# Edits to a minibinder against a Roseburia HPt domain-containing protein

The binder covered a largely helical surface of an HPt domain-containing protein from Roseburia. On that surface, a hydrophobic patch of phenylalanine and leucine lay beside a helix rich in small residues, with charged side chains and histidines around the edges. All structures and effects on binding described here were inferred by computation, and none was measured.

Target sequence, possibly a single domain of the protein: MNKEKLKAYGVDYENAVKRFAGNEALYERFLKKLTEDNHLAIGEQAMKEERYEDVLEAVHALKGVAGTLGMTELFQAASVVVASIRKNEISHLQEQMAKVHTEFEKACEAVS

Starting minibinder of 76 residues: QKEEGFDVSDVFAALDYFLEEAKKVAKEGNKEKLIEYFKALEEIFKYNLKKFPKDRKKIIKKMKKLRKVFLKLINQ

Co-folded model of the target and the binder:
């Protein structure tokens, strides 16, 4: 895994690895696991079915893991969705979820 | 040092995320990988215990629950 590529994609490697006691191998294994994530797909299906509490649960999981892994842009995009649903403001949810999808794909590219 | 927009609910969401991944690994029977996932959970717990001192009791209670689930997984 290439640290310079990760940093160029905006991954906060130096701070995030501290949450793994500086164990780069362990941290990088969990970075790679993100590419197998299904929470985004679950949230997208829930949005299609207008099940907004399920969107919140799925995207909040993604927010938490992205923040822990130092995936700053994915964390920020997911945070917008979580905040919007908590306020019962769903009029822009489709665009907000599209941004989460874009940032998730970028995160997968960063760890590839 | 302060993580804006990241709060203790995000900590719990991350811990639950990693536990759910550990459950999938447990179904595969890979004990070594399961222990590795639990090691990551413990490190995340220790880090966030220091970062969120006002929430120490909640974080400890959460981790006690996760440890019980892990013990069930490793013993199956």
């Amino acid at each position: 895994m290439n640290k310079e590529k990760l940093k160029a994609y905006g991954v906060d490697y130096e701070n995030a690895v501290k949450r793994f006691a500086g164990n780069e191998a362990l941290y990088e294994r969990f970075l790679k696991k993100l590419t197998e994530d299904n929470h985004l797909a679950i949230g997208e299906q829930a949005m299609k079915e207008e099940r907004y509490e399920d969107v919140l649960e799925a995207v909040h999981a993604l927010k938490g893991v992205a923040g822990t892994l130092g995936m700053t842009e994915l964390f920020q995009a997911a945070s917008v969705v979580v905040a919007s649903i908590r306020k019962n403001e769903i009029s822009h949810l489709q665009e907000q979820m599209a941004k989460v999808h874009t940032e998730f794909e970028k995160a997968c590219e960063a760890v590839s | 040092q302060k993580e804006e927009g990241f709060d203790v609910s995000d900590v719990f969401a991350a811990l639950d995320y990693f536990l759910e991944e550990a459950k999938k690994v447990a179904k595969e029977g890979n004990k070594e990988k399961l222990i590795e996932y639990f090691k990551a959970l413990e490190e995340i717990f220790k880090y966030n215990l220091k970062k969120f001192p006002k929430d120490r009791k909640k974080i400890i209670k959460k981790m006690k629950k996760l440890r019980k689930v892990f013990l069930k997984l490793i013993n199956q």

Binder helix 1 ran along target H60, K63, G64 and V65, while helix 2 covered target F20, L26 and F30. The binder's N-terminal loop lay near target G67 and F75. In each round, a script chose edits to the working design, meaning the best design up to that point.

## The two helices and their contacts

Round 1 combined A14->F and E32->K. Binder A14, in helix 1, had rested against target G64, whereas E32, in helix 2, had no persistent contact. Predicted binding was essentially unchanged, and neither edit was kept. The binder shifted as F14 reached target F20, F30, V65 and T68, and binder Y17 lost its hydrogen bond to target D37. The new hydrophobic contacts may have been offset by such losses.

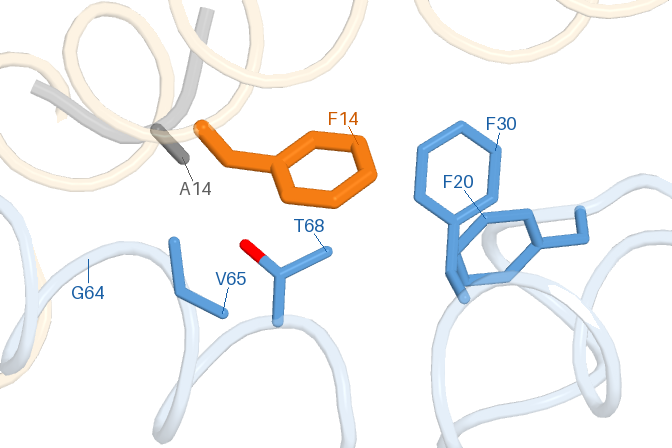
Binder A14->F with target F20, F30, G64, V65 and T68, showing the old side chain in gray, the new one in orange and target residues in blue. The close-ups each come from a single predicted structure, whose polar contacts are dashed; the description keeps to bonds found in a majority of the models.

Round 2 introduced K33->E in binder helix 2, where the lysine had made no lasting contact with the target. The variant was predicted to bind better and became the working design. Binder E33 formed a salt bridge with the target's own K33, and the backbone of binder I44 gained a hydrogen bond to that of target R19. Replacing a like charge with a complementary one probably accounted for the gain.

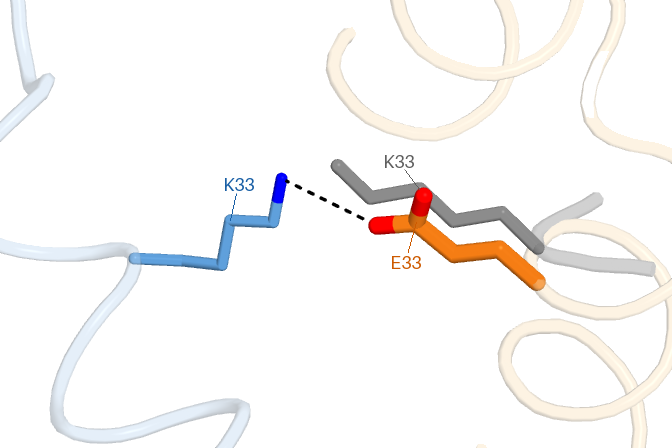
Binder K33->E beside target K33.

Round 3 paired K2->R with Y17->R. Binder K2, in the loop, had only grazed target F75. Binder Y17, in helix 1, had hydrogen-bonded to target D37 and lain against D37, H39, A61 and V65. The pair was computed to be unfavorable and was dropped. Binder R2 found no stable partner, while R17 formed a salt bridge to target D37 and a hydrogen bond to H39 but no longer touched A61. An aromatic ring may suit this partly nonpolar site better, although the edits were not tested separately.

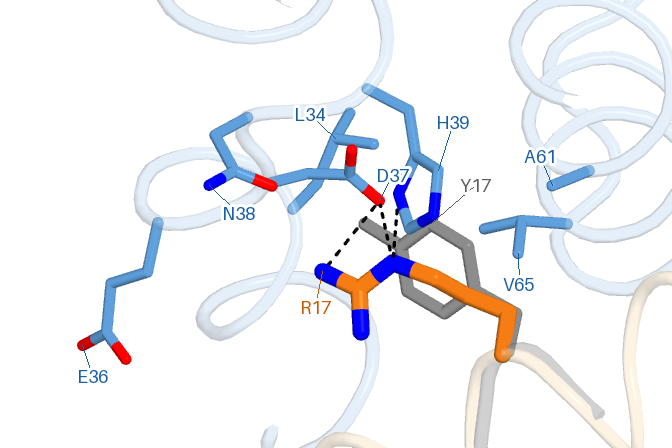
Binder Y17->R among target residues including D37, H39, A61 and V65.

In round 4, F6->M accompanied A40->V. Binder F6, in the loop, had touched target G64, G67 and F75, and A40, in helix 2, had faced target F20, L26 and F30. The result was a predicted gain, and both edits were carried forward. Each new residue kept the same partners, although binder E43 lost contact with target F20 and the backbone bond to target R19 disappeared. Valine may have filled the hydrophobic patch more fully, or flexible methionine may have fitted the glycine surface better; neither could be credited alone.

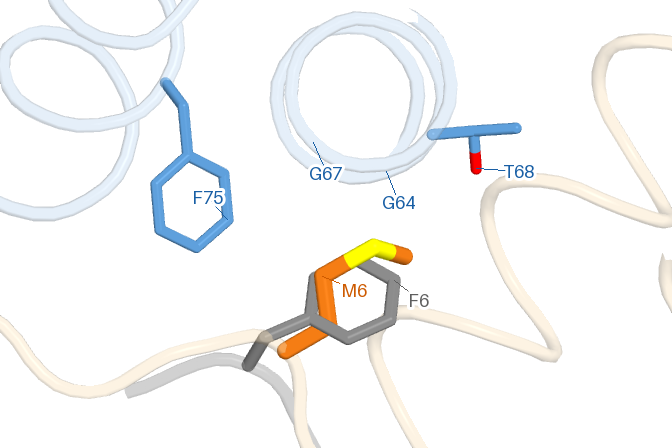
Binder F6->M with target G64, G67, T68 and F75.

Round 5 tested A14->F with N48->A. Binder A14 still sat against target G64, and N48, in helix 2, had no regular partner on the target. The combination was computed to be neutral and was set aside. The pose moved again, bringing F14 against target F20, F30, V65 and T68 while separating binder Y17 from target D37 and binder M6 from target G64. As in round 1, gains and losses appeared to cancel.

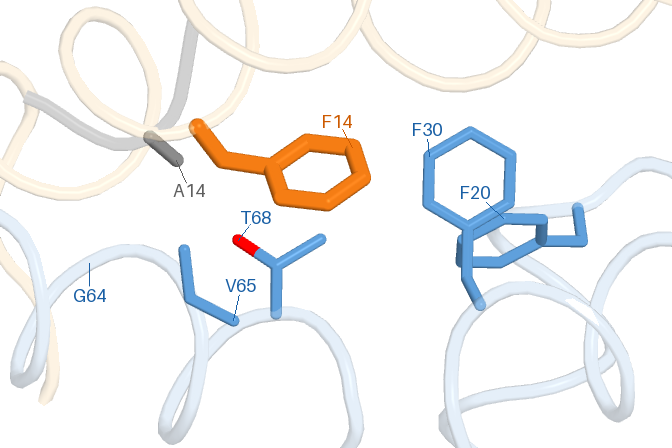
Binder A14->F with target F20, F30, G64, V65 and T68.

Round 6 changed neighbors in helix 2 through E43->I and I44->Q. Binder E43 had contacted target A21, and I44 had contacted target T68. Together the edits were predicted to boost binding, and both entered the working design. Binder I43 lay against target F20 and A21, while Q44 hydrogen-bonded to the backbone of target R19. Elsewhere, binder K39 reached target L26, and binder F18 left target V65. A nonpolar side chain beside the phenylalanine and an amide beside accessible backbone plausibly matched the surface better, but their contributions were not separated.

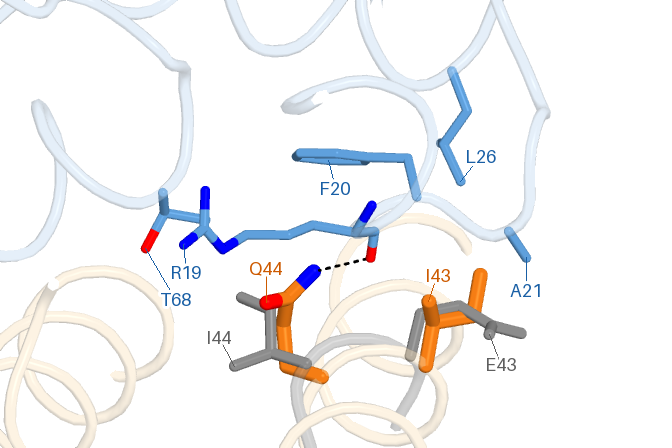
Binder E43->I and I44->Q with target R19, F20, A21, L26 and T68.

## Helix 1 and the surface around target G64

Round 7 brought together E4->D, at a loop position with no sustained contact, and A14->F, at the alanine touching target G64. This variant was predicted to bind worse and was discarded. Binder D4 formed a salt bridge with target R19. F14 met target G64, V65 and T68 without reaching F20 or F30, and binder Y17 lost its hold on target D37 and A61. Without the earlier shift in pose, the ring may have crowded the interface with little compensation.

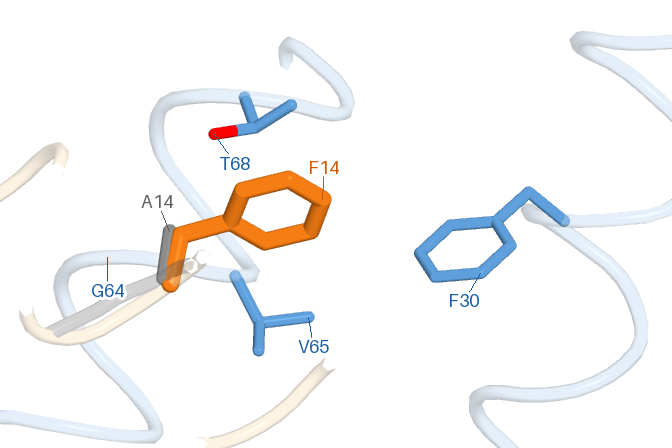
Binder A14->F with target F30, G64, V65 and T68.

Round 8 made the single edit D10->E in helix 1. The aspartate had hydrogen-bonded to target H60 and lain against target K63 in a salt bridge. A large predicted loss followed, so D10 stayed. Glutamate preserved those interactions and added close contact with target H60 and G64. Binder Q44 moved against target R19, but binder Y17 and K39 lost target A61 and L26, respectively. The longer side chain may have disturbed the spacing, though the contacts did not explain so large an effect.

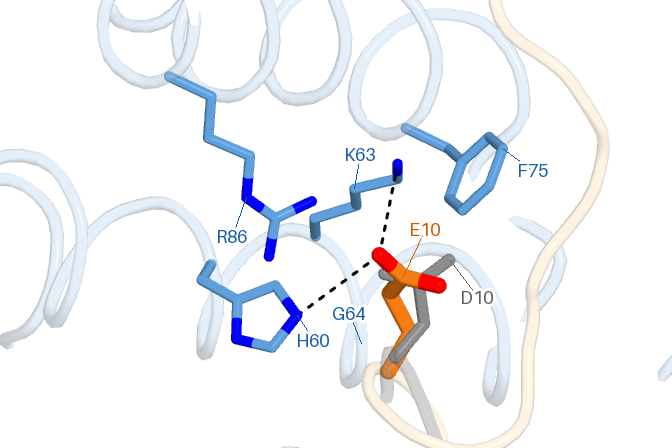
Binder D10->E with target H60, K63, G64, F75 and R86.

Round 9 examined A14->F alone, replacing the methyl group that faced target G64. The edit was predicted to diminish binding and was not retained. F14 touched target G64, V65 and T68, and binder Y17 again parted from target D37 and A61. Phenylalanine was therefore sufficient for a predicted loss in this working design, probably because its bulk hindered the close approach of helices that alanine and glycine allow.

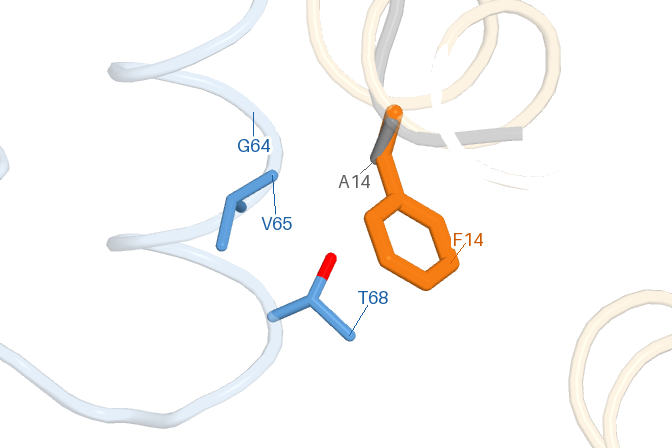
Binder A14->F with target G64, V65 and T68.

In round 10, A14->F was joined by K51->R. Binder A14 had contacted target G64, while K51, in helix 2, had no consistent target contact. The pair was computed to be strongly unfavorable and was rejected. F14 had the same partners as in round 9. Binder Y17 loosened against target D37 and A61, and binder F18 left target T68, although binder Y37 gained a hydrogen bond to target K33. Binder R51 lay near target R19, so charge repulsion may have added to the crowding.

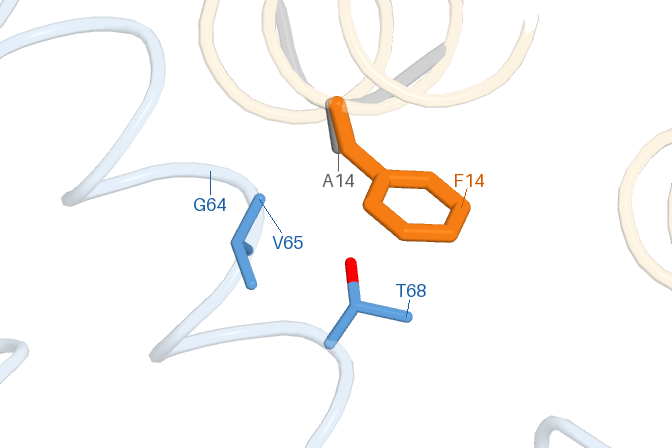
Binder A14->F beside target G64, V65 and T68.

Round 11 applied A14->L to the same alanine opposite target G64. It gave a predicted loss, and alanine remained. Leucine reached target G64, V65 and T68, while binder F18 lost target T68 and binder Y47 lost target K18. Because binder Y17 kept its contacts, excess bulk seemed a better general explanation at position 14 than the loss of any particular interaction.

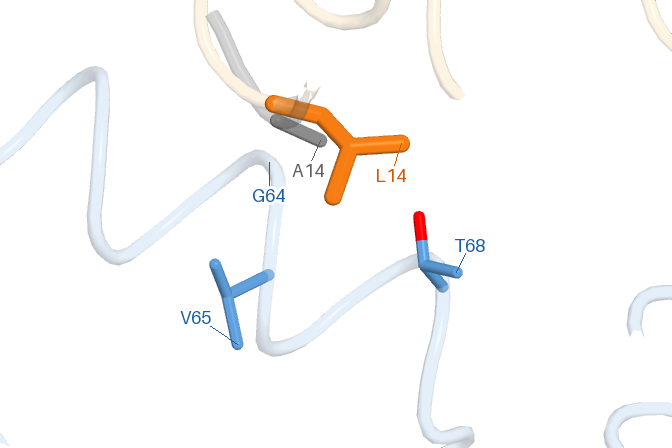
Binder A14->L with target G64, V65 and T68.

## The N-terminal loop, helix 1 and their surroundings

Round 12 tested F12->H at a helix 1 position that had not steadily engaged the target. Predicted binding stayed about level, and the edit was not adopted. Histidine likewise found no partner, consistent with a side chain outside the interface. Binder F18 regained contact with target V65, without evident benefit.

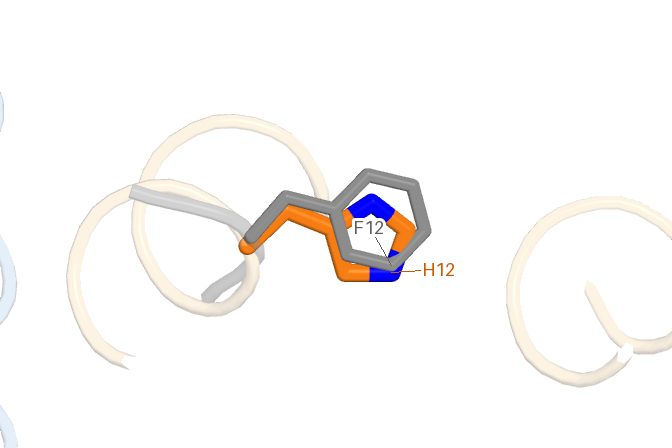
Binder F12->H, with no target residue near enough to be drawn.

Round 13 combined E4->D in the loop with K51->R in helix 2; neither original residue had a lasting target contact. No appreciable change in binding was computed, and the working design stood. Binder D4 lay against target R19 and formed a salt bridge, while binder R51 placed a positive charge near that same arginine. Attraction and repulsion may have balanced, or both may have been weak.

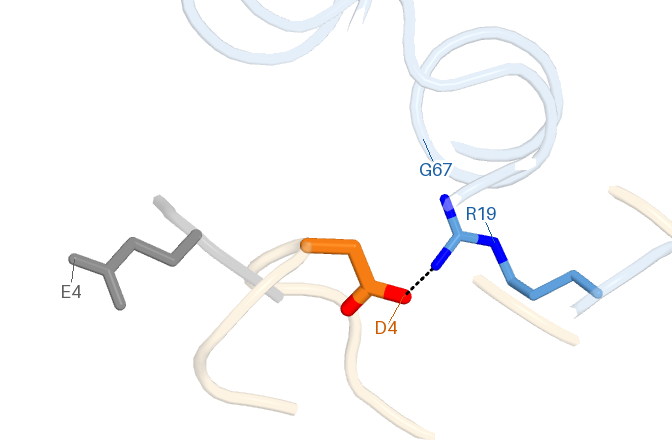
Binder E4->D with target R19 and G67.

The edits of round 14 were E3->L and D10->N. Binder E3, in the loop, had brushed target Q76, and D10 had held its hydrogen bond to target H60 and salt bridge to K63. The variant was predicted to bind far worse and was dropped. Binder L3 touched target G67, and binder M6 lost target G64. N10 remained against target K63 but made neither polar interaction. Removal of the charge was a likely cause, although E3->L could have contributed.

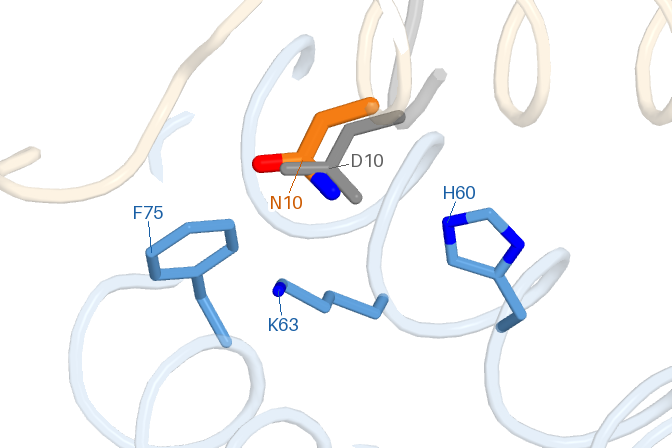
Binder D10->N with target H60, K63 and F75.

Round 15 paired E4->D with E32->K, replacing loop and helix 2 glutamates that had lacked stable target partners. The computed effect was negligible, and neither edit was kept. Binder D4 again formed a salt bridge with target R19, while K32 remained unengaged. Together with round 13, this suggested that the bridge added little, perhaps because water competes for charges at the edge of an interface.

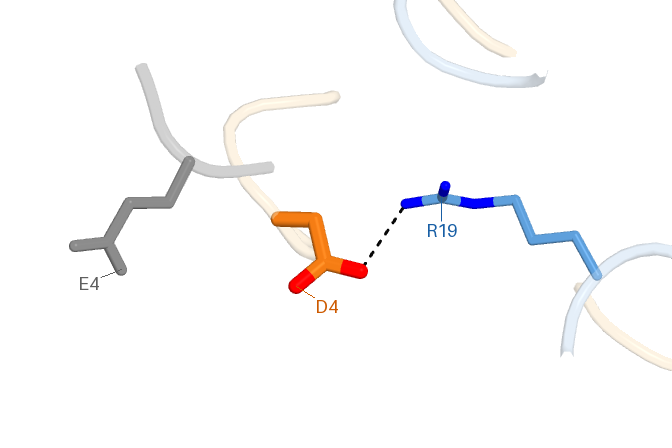
Binder E4->D near target R19, with the old binder superimposed on the new pose.

Round 16 reversed a charge in helix 1 with E28->K, where the glutamate had no enduring contact with the target. The variant was predicted to bind about as well as the working design and was not carried forward. Lysine also stayed out of contact, so the charge here probably mattered little to the interface.

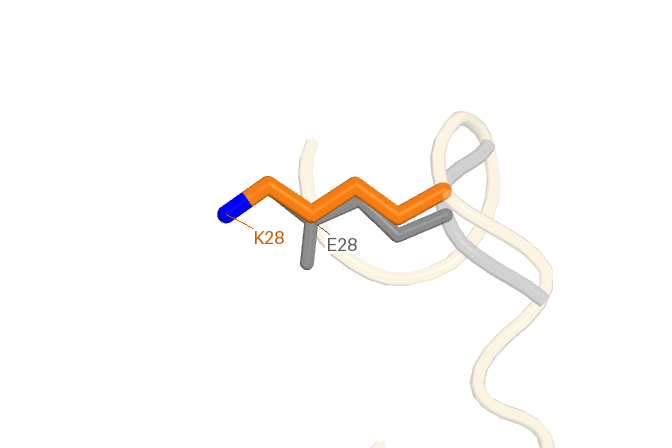
Binder E28->K, with no target residue close enough to appear.

Round 17 combined A14->F and V25->A in helix 1. Binder A14 had rested on target G64, and V25 had no settled target contact. The edits were predicted to diminish binding sharply and were discarded. F14 met target G64, V65 and T68, and binder Y17 lost target D37 and A61, as in round 9. These contacts did not explain the larger loss, which might have reflected poorer packing within the binder after valine was shortened.

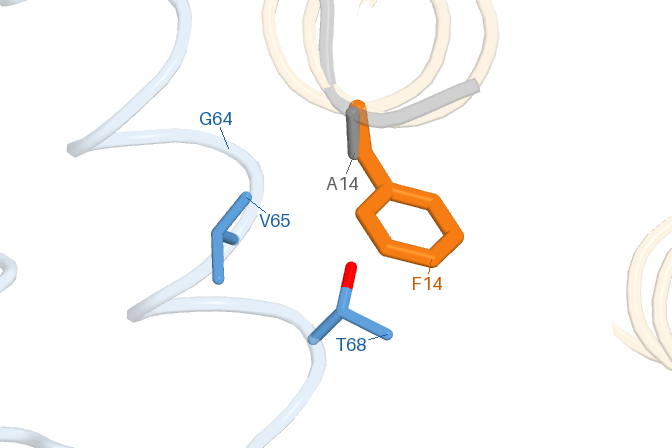
Binder A14->F against target G64, V65 and T68.

## The interface as a whole

The best design overall emerged from round 6 and carried K33->E, F6->M, A40->V, E43->I and I44->Q. It was predicted to bind far better than the starting design, and its interface was modelled with confidence.

Final sequence: QKEEGMDVSDVFAALDYFLEEAKKVAKEGNKEELIEYFKVLEIQFKYNLKKFPKDRKKIIKKMKKLRKVFLKLINQ

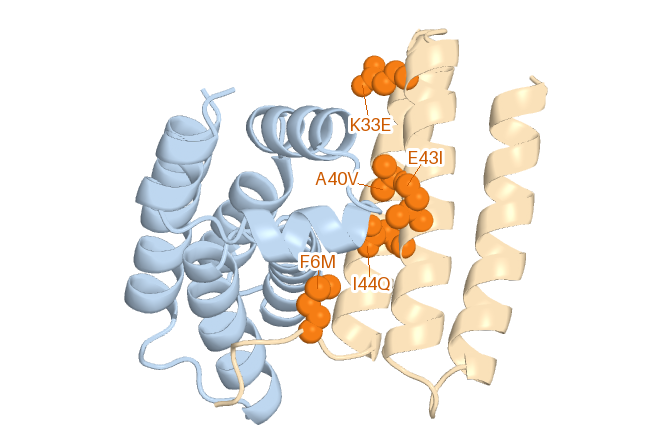
The final complex, with the target in pale blue, the binder in pale orange and side chains that differ from the start as orange spheres.

Along binder helix 1, the predictions favored aspartate at position 10 for target H60 and K63, a small alanine at 14 opposite target G64, and tyrosine at 17 spanning target D37, H39, A61 and V65. On helix 2, they favored an acid at 33 facing target K33. Methionine at 6 over the target's glycines and valine at 40 against target F20, L26 and F30 were supported as a pair, as were isoleucine at 43 beside target F20 and glutamine at 44 bonding to the backbone of target R19. Binder F18, E36, Y37 and Y47 also lined the interface but were never varied.

The predictions argued against lengthening binder D10 or placing bulky residues at 14. With less certainty, because the edits were paired, they also disfavored neutralizing D10 or replacing Y17 with arginine. Edits at binder positions 4, 12, 28 and 32 offered no computed benefit, and added contacts alone were a poor guide to predicted binding.